Client: The target is 3-dehydroquinate dehydratase from Pyrococcus abyssi: MIATVILADSIKEAIEKIKSSSSDLYELRADSLKDYSKLELLEPYSEKLVVTIRSKDEGGFKELSDEKRLELYSKFLEIKPRYVDVEFRSKIKDEVMEIAKRVGSRVILSYHNFRETPPFGVLYNLLEDMESEGADIVKIVTHASSPKDNIRIIRLYEFADNLIAFCMGSKGKISRIFSSMYSPITYVALDKKAAPGQLTLEELRVILKILGEGR

The starting nanobody is: QVQLVETGGGLVQPGGSLRLSCTASGFTLDMGEMNWVRQAPGKGLEWLSGITIARGRTSYADSVKGRFTISRDNAKNTLYLQMNSLQPDDTAVYFCARATKLGRWGNLGGLDYWGQGTQVTVSS

Here is the predicted structure of the unmutated complex.
Amino acid sequence: MIATVILADSIKEAIEKIKSSSSDLYELRADSLKDYSKLELLEPYSEKLVVTIRSKDEGGFKELSDEKRLELYSKFLEIKPRYVDVEFRSKIKDEVMEIAKRVGSRVILSYHNFRETPPFGVLYNLLEDMESEGADIVKIVTHASSPKDNIRIIRLYEFADNLIAFCMGSKGKISRIFSSMYSPITYVALDKKAAPGQLTLEELRVILKILGEGR
Amino acid sequence: QVQLVETGGGLVQPGGSLRLSCTASGFTLDMGEMNWVRQAPGKGLEWLSGITIARGRTSYADSVKGRFTISRDNAKNTLYLQMNSLQPDDTAVYFCARATKLGRWGNLGGLDYWGQGTQVTVSS
């Protein structure tokens, strides 16, 4: 499934962006929102939503206390989005996962390392620990300092089926392409202003067509 | 060639204890999950317990929780099952089995390598 990443100031703007695009899923980066009013208007889109309230420490747009993040997760989970993303290292992880289980939303358990790609043994131990938490999808994102980093992150796919694993940065593009073939969810940018190493929907379509993975 | 060999089965009286061993050859126990599964006479397969090899995280079926203990010794390429308070209903062939992929607790379809089994008989 392809997930288009949605950044917006308001719920109304998020819906407009959802309506203006065609994707299997939409990741609402709710940490981008300036106004959370009327979030119930998202309910018609709930079966295609991935709700992410990214912590600042793992690349979020704003500082939110653990108490405020949990309050927001609880509100978004009332509309029963298809997925919710919460960080493995978050102190609210267990509470968010419990609410998600109760309402029938699936959990993406995520980890981000913006500095490097650790040795494979470290990545493997991380995968094992994250898998033990009972999430529906494990997401491990690192930073590629060299092209060889892609090899270490890709190897994780030998050991998990419901895995999203890739490197950020311009040197990590190979791992993003590989991830698009084996991950349950592939994230794309809405337009050409994608972050370094991030694929647009158009770029992903061209690559998958070349690889024979197109529809 | 990958092989798993179970040992330590036998005849024991009700309330007794046994320790099963499973030794791997043809690969090193360093990654994946190891499991114990049993098959009672005339019954289907029952998953009992699993352990993650690298981190040693464990899980147990309710039927054996508190009585059975899974462990491993990675240096010896060996998996163990300590079975205490054995009852006649524990009579079965006991298998060790490996999953290459993580997150397979209780999922027999994810077990990609199996041993030959060892017989445990609990009888007075």

Consultant: All structures and binding outcomes here are computed predictions, not assay measurements.

Client: The first step is K101Y in CDR3, numbering each chain sequentially. The binder's K101 rests against the target's F159 and forms a salt bridge with its D161. Does the swap sacrifice binding strength?

Consultant: Yes, predicted strength falls sharply, and no reliable pose emerges. Tyrosine cannot replace the charge pairing, which probably matters. The starting design remains the parent sequence, the best so far on which each step builds.

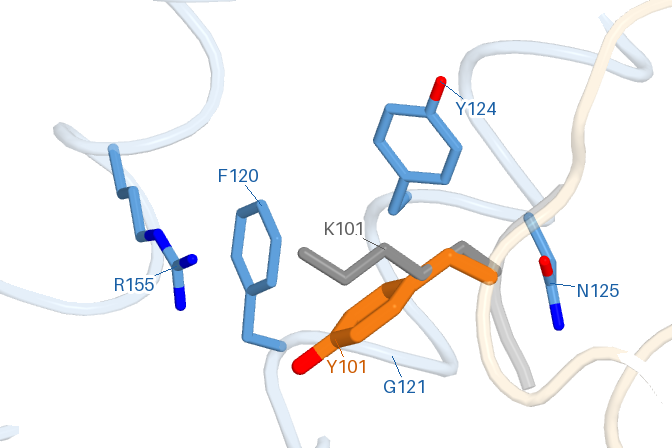
K101Y with target F120, Y124 and R155; in close-ups, old side chains are gray, new ones orange and target residues blue. Each close-up shows one of several predicted models, with close polar atoms joined by dashes; the text goes by what most predictions agree on, which may be fewer bonds.

Client: In CDR1, M31 lies against target F120, Y124 and F159; in CDR2, T52 hydrogen-bonds to target E128. Does M31F/T52R improve or spoil binding?

Consultant: It improves predicted binding slightly, and both swaps carry forward. F31 meets the same aromatic patch, while R52 touches E128 without the hydrogen bond. The backbone bonds from binder A54 and R55 to E128 disappear, as does binder R104's salt bridge to target D161. These contacts don't explain the gain.

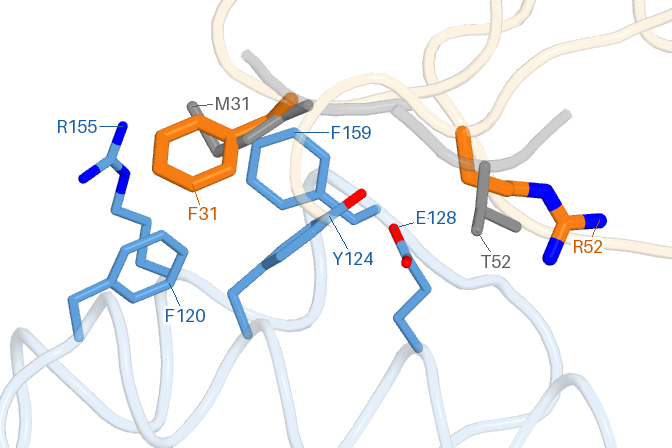
M31F/T52R with target F120, Y124, E128 and F159.

Client: F31 sits on that patch, and CDR2's R57 pairs with target D129. Weaker or stronger: the binder with F31L/R57Y?

Consultant: Much weaker in the prediction, with no dependable pose. Losing either the ring or the charge could be responsible.

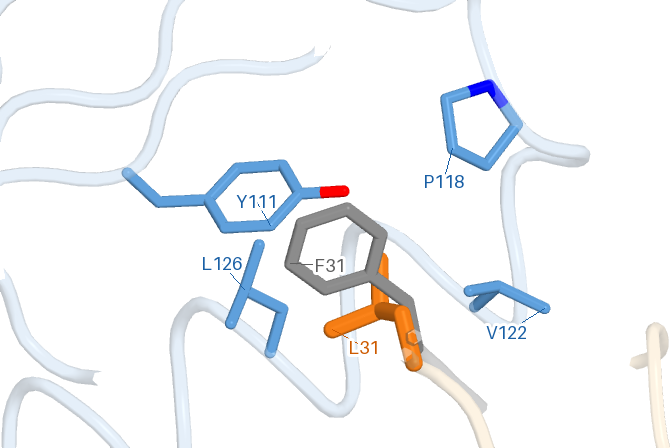
F31L with target Y111, P118, V122 and L126.

Client: The binder's R52 leans on target E128. Rate R52T: helps, hurts, or neutral?

Consultant: It hurts predicted binding badly, leaving the pose uncertain, so R52 stays. Threonine bonds to E128 in the starting design, which differs from this variant only in having M31, so the two positions appear interdependent.

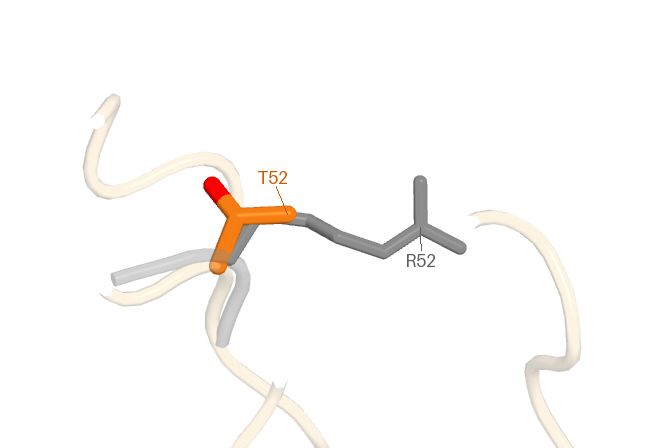
Close-up of the binder's R52T swap.

Client: F31 touches target F120, Y124 and F159, and CDR2's A54 also touches Y124. Does F31H/A54R retain less affinity than the parent sequence?

Consultant: No, it is predicted to hold more, and becomes the parent sequence. H31 keeps Y124 and F159 but leaves F120. R54 keeps Y124 and adds a hydrogen bond to target N125. Its longer reach may help, though neither swap is tested alone.

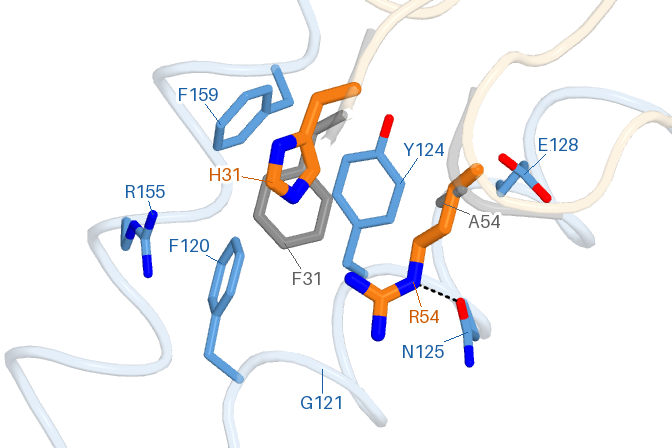
F31H/A54R with target F120, Y124, N125 and F159.

Client: R52 still rests on target E128, while CDR3's T100 only grazes target F159. Compared with the parent sequence, does R52T/T100L improve binding?

Consultant: Yes, modelled binding improves, and both swaps stay. T52 hydrogen-bonds to E128, as do the backbones of binder R54 and R55, although R55 loses its salt bridge there. L100 still only grazes F159. The smaller threonine may let CDR2 settle around E128, but its earlier failure suggests that this depends on the residues at 31, 54 or 100.

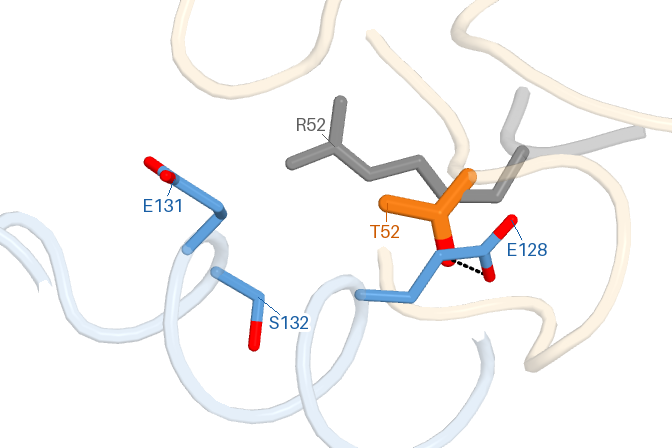
R52T with target E128, E131 and S132.

Client: The binder's H31 nestles against target Y124 and F159. Does H31G sacrifice binding strength?

Consultant: Yes, a great deal of predicted strength is lost. G31 merely brushes Y124. The aromatic patch probably needs a side chain to cover it, and glycine may also loosen the loop.

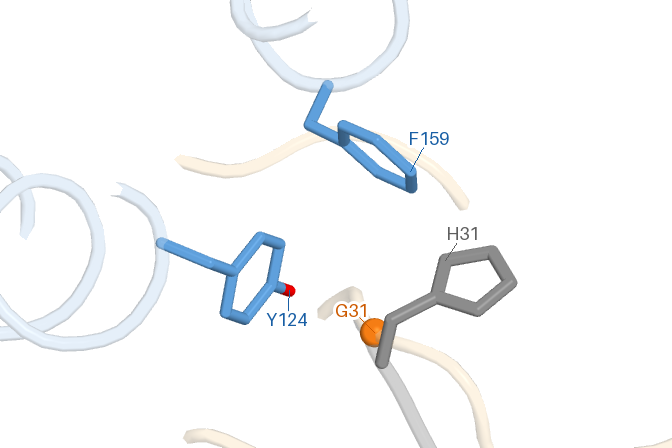
H31G with target Y124 and F159.

Client: The binder's R57 touches target S132 and forms a salt bridge with D129. Does R57D tend to improve or spoil binding?

Consultant: It is predicted to spoil it severely. D57 scarcely reaches S132, binder T52 loses target E128, and binder R54 shifts off target Y124. An acid facing D129 is likely repelled, disturbing the rest of CDR2.

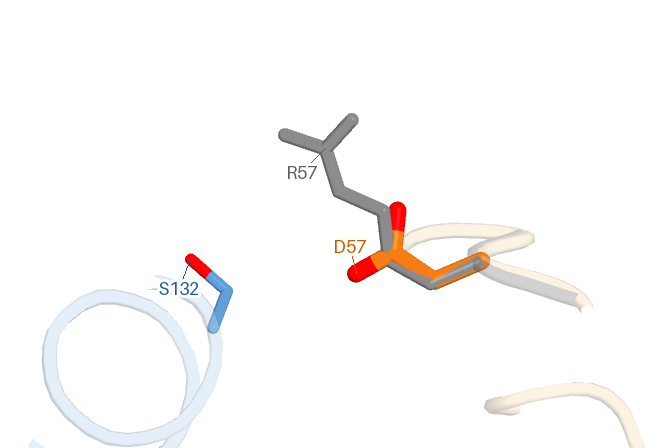
R57D with target S132.

Client: H31 covers target Y124 and F159, and CDR3's R104 pairs with target D161. Weaker or stronger with H31G/R104S?

Consultant: Far weaker, as computed, and without a trustworthy pose. H31G is damaging enough alone, so this says little about serine at 104.

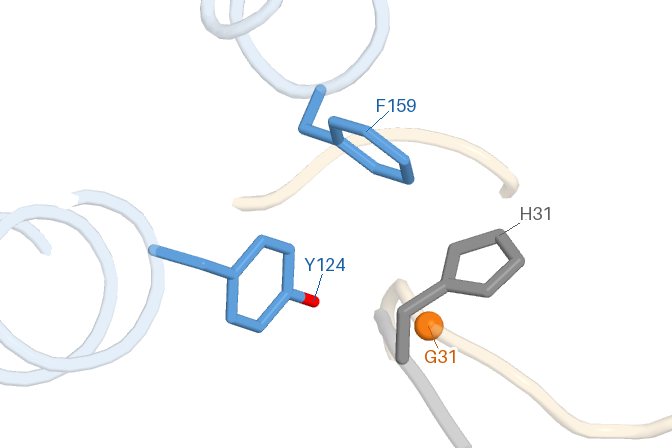
H31G with target Y124 and F159.

Client: The binder's R54 contacts target Y124 and E128, while its K101 contacts target F159 and D161. Does R54H/K101Y help, hurt, or make no difference?

Consultant: It hurts predicted binding greatly, and no convincing pose appears. As with K101Y alone, the missing salt bridge is a likely cause; the effect of R54H cannot be separated.

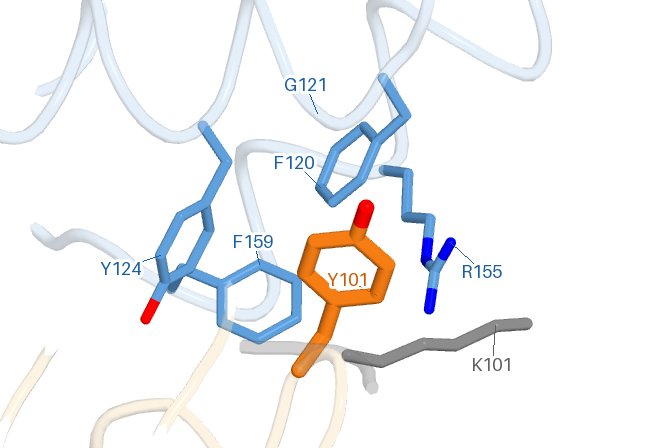
K101Y with target F120, Y124, R155 and F159.

Client: R54 lies along target Y124 and E128, and R57 along target D129 and S132. Does R54N/R57H retain less affinity than the parent sequence?

Consultant: No, expected affinity is about the same, and the parent sequence stands. N54 hydrogen-bonds to target N125 and keeps the backbone bond to E128, while H57 hydrogen-bonds to D129 and S132. In this pairing, hydrogen bonds can apparently stand in for the arginines' contacts.

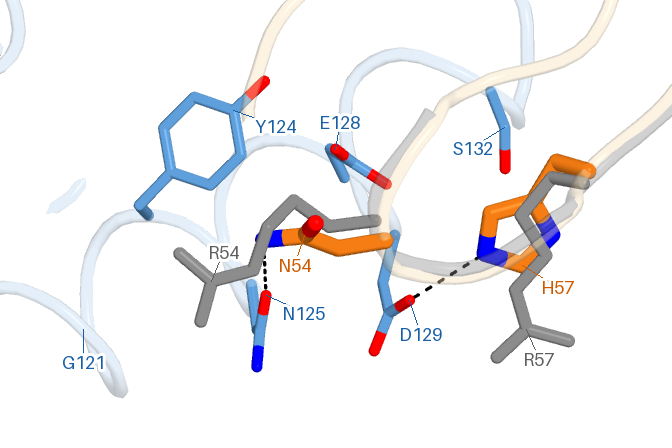
R54N/R57H with target Y124, N125, E128, D129 and S132.

Client: CDR1's E33 has no consistent contact with the target. Does E33R improve binding over the parent sequence?

Consultant: Yes, predicted binding improves slightly, and the swap is kept. R33 hydrogen-bonds to the backbone of target E131, though binder R104 loses its salt bridge to target D161. Replacing an acid with a base probably also suits this acidic surface.

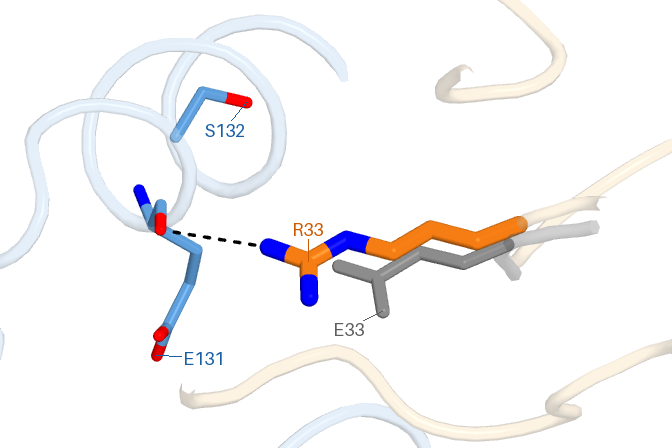
E33R with target E131 and S132.

Client: The binder's R104 now lacks a steady partner. Does R104Q sacrifice binding strength?

Consultant: No, computed strength is preserved, but without a gain R104 stays. Q104 hydrogen-bonds to the backbone of target A135, suggesting that a neutral polar side chain can serve here.

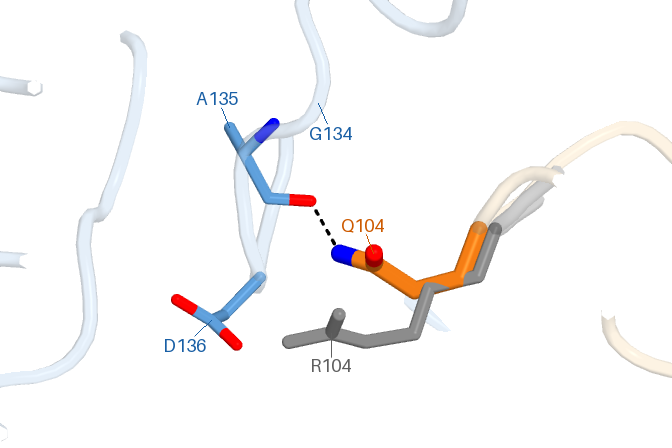
R104Q with target G134, A135 and D136.

Client: CDR3's W105 rests on target S132 and hydrogen-bonds to its backbone. Does W105P improve or spoil binding?

Consultant: It improves modelled binding a little and joins the parent sequence. P105 still touches S132 without that bond, while binder G103 gains a backbone hydrogen bond to target E131. Proline may hold the loop in a more suitable shape.

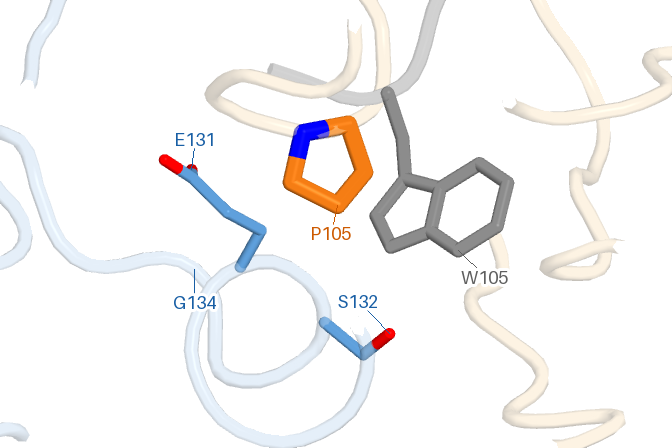
W105P with target E131, S132 and G134.

Client: CDR2's S59 hydrogen-bonds to the backbone of target S132, and R104 now touches target G134 and pairs with D136. Weaker or stronger with S59L/R104H?

Consultant: Much weaker, by prediction, so neither is kept. L59 touches G134 and H104 touches D136, but the hydrogen bond and salt bridge vanish, along with G103's bond to target E131. The binder's K65 also comes near the target's K101, a like charge. Since glutamine is tolerated at 104, suspicion falls on S59L, but that tolerance is seen before W105P, and neither swap is isolated.

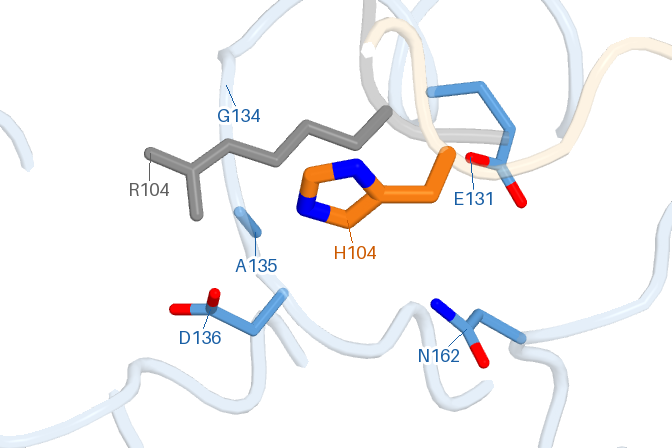
R104H with target E131, G134, A135 and D136.

Client: Which design is best overall?

Consultant: The one carrying M31H/E33R/A54R/T100L/W105P. It has a confidently modelled interface and is predicted to bind far better than the start: QVQLVETGGGLVQPGGSLRLSCTASGFTLDHGRMNWVRQAPGKGLEWLSGITIRRGRTSYADSVKGRFTISRDNAKNTLYLQMNSLQPDDTAVYFCARALKLGRPGNLGGLDYWGQGTQVTVSS

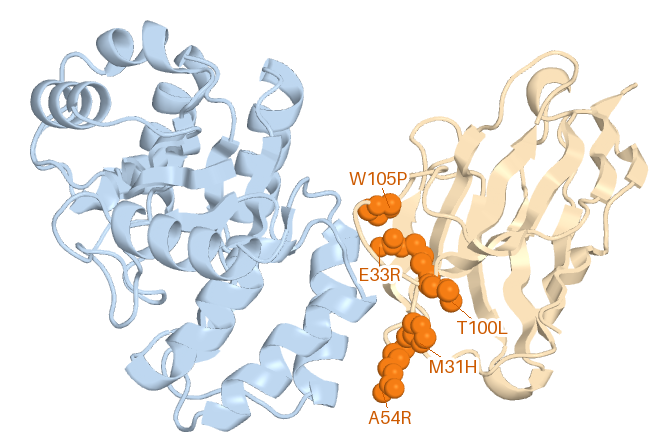
The whole final complex, with the target pale blue, the binder pale orange and side chains that differ from the start as orange spheres.

Client: What does this target want from a binder?

Consultant: The predictions favor covering its aromatic patch and offering hydrogen bonds or positive charge to the surrounding acids. Target Y124 and F159 suit a substantial side chain at binder position 31, such as histidine. The binder's L102, never varied, also lies against Y124 and bonds to F159 backbone to backbone.

Among the acids, the predictions favor lysine at binder 101 for target D161, and arginine at 57 for target D129, although histidine serves alongside N54. Target E128 takes hydrogen bonds from binder T52 and the backbones of 54 and 55, with threonine's value depending on the other swaps present. Arginine at 33 and proline at 105 add small gains near target E131 and S132.

They disfavor glycine at binder 31, an acid at 57 and tyrosine at 101, as well as the pairs F31L/R57Y and S59L/R104H.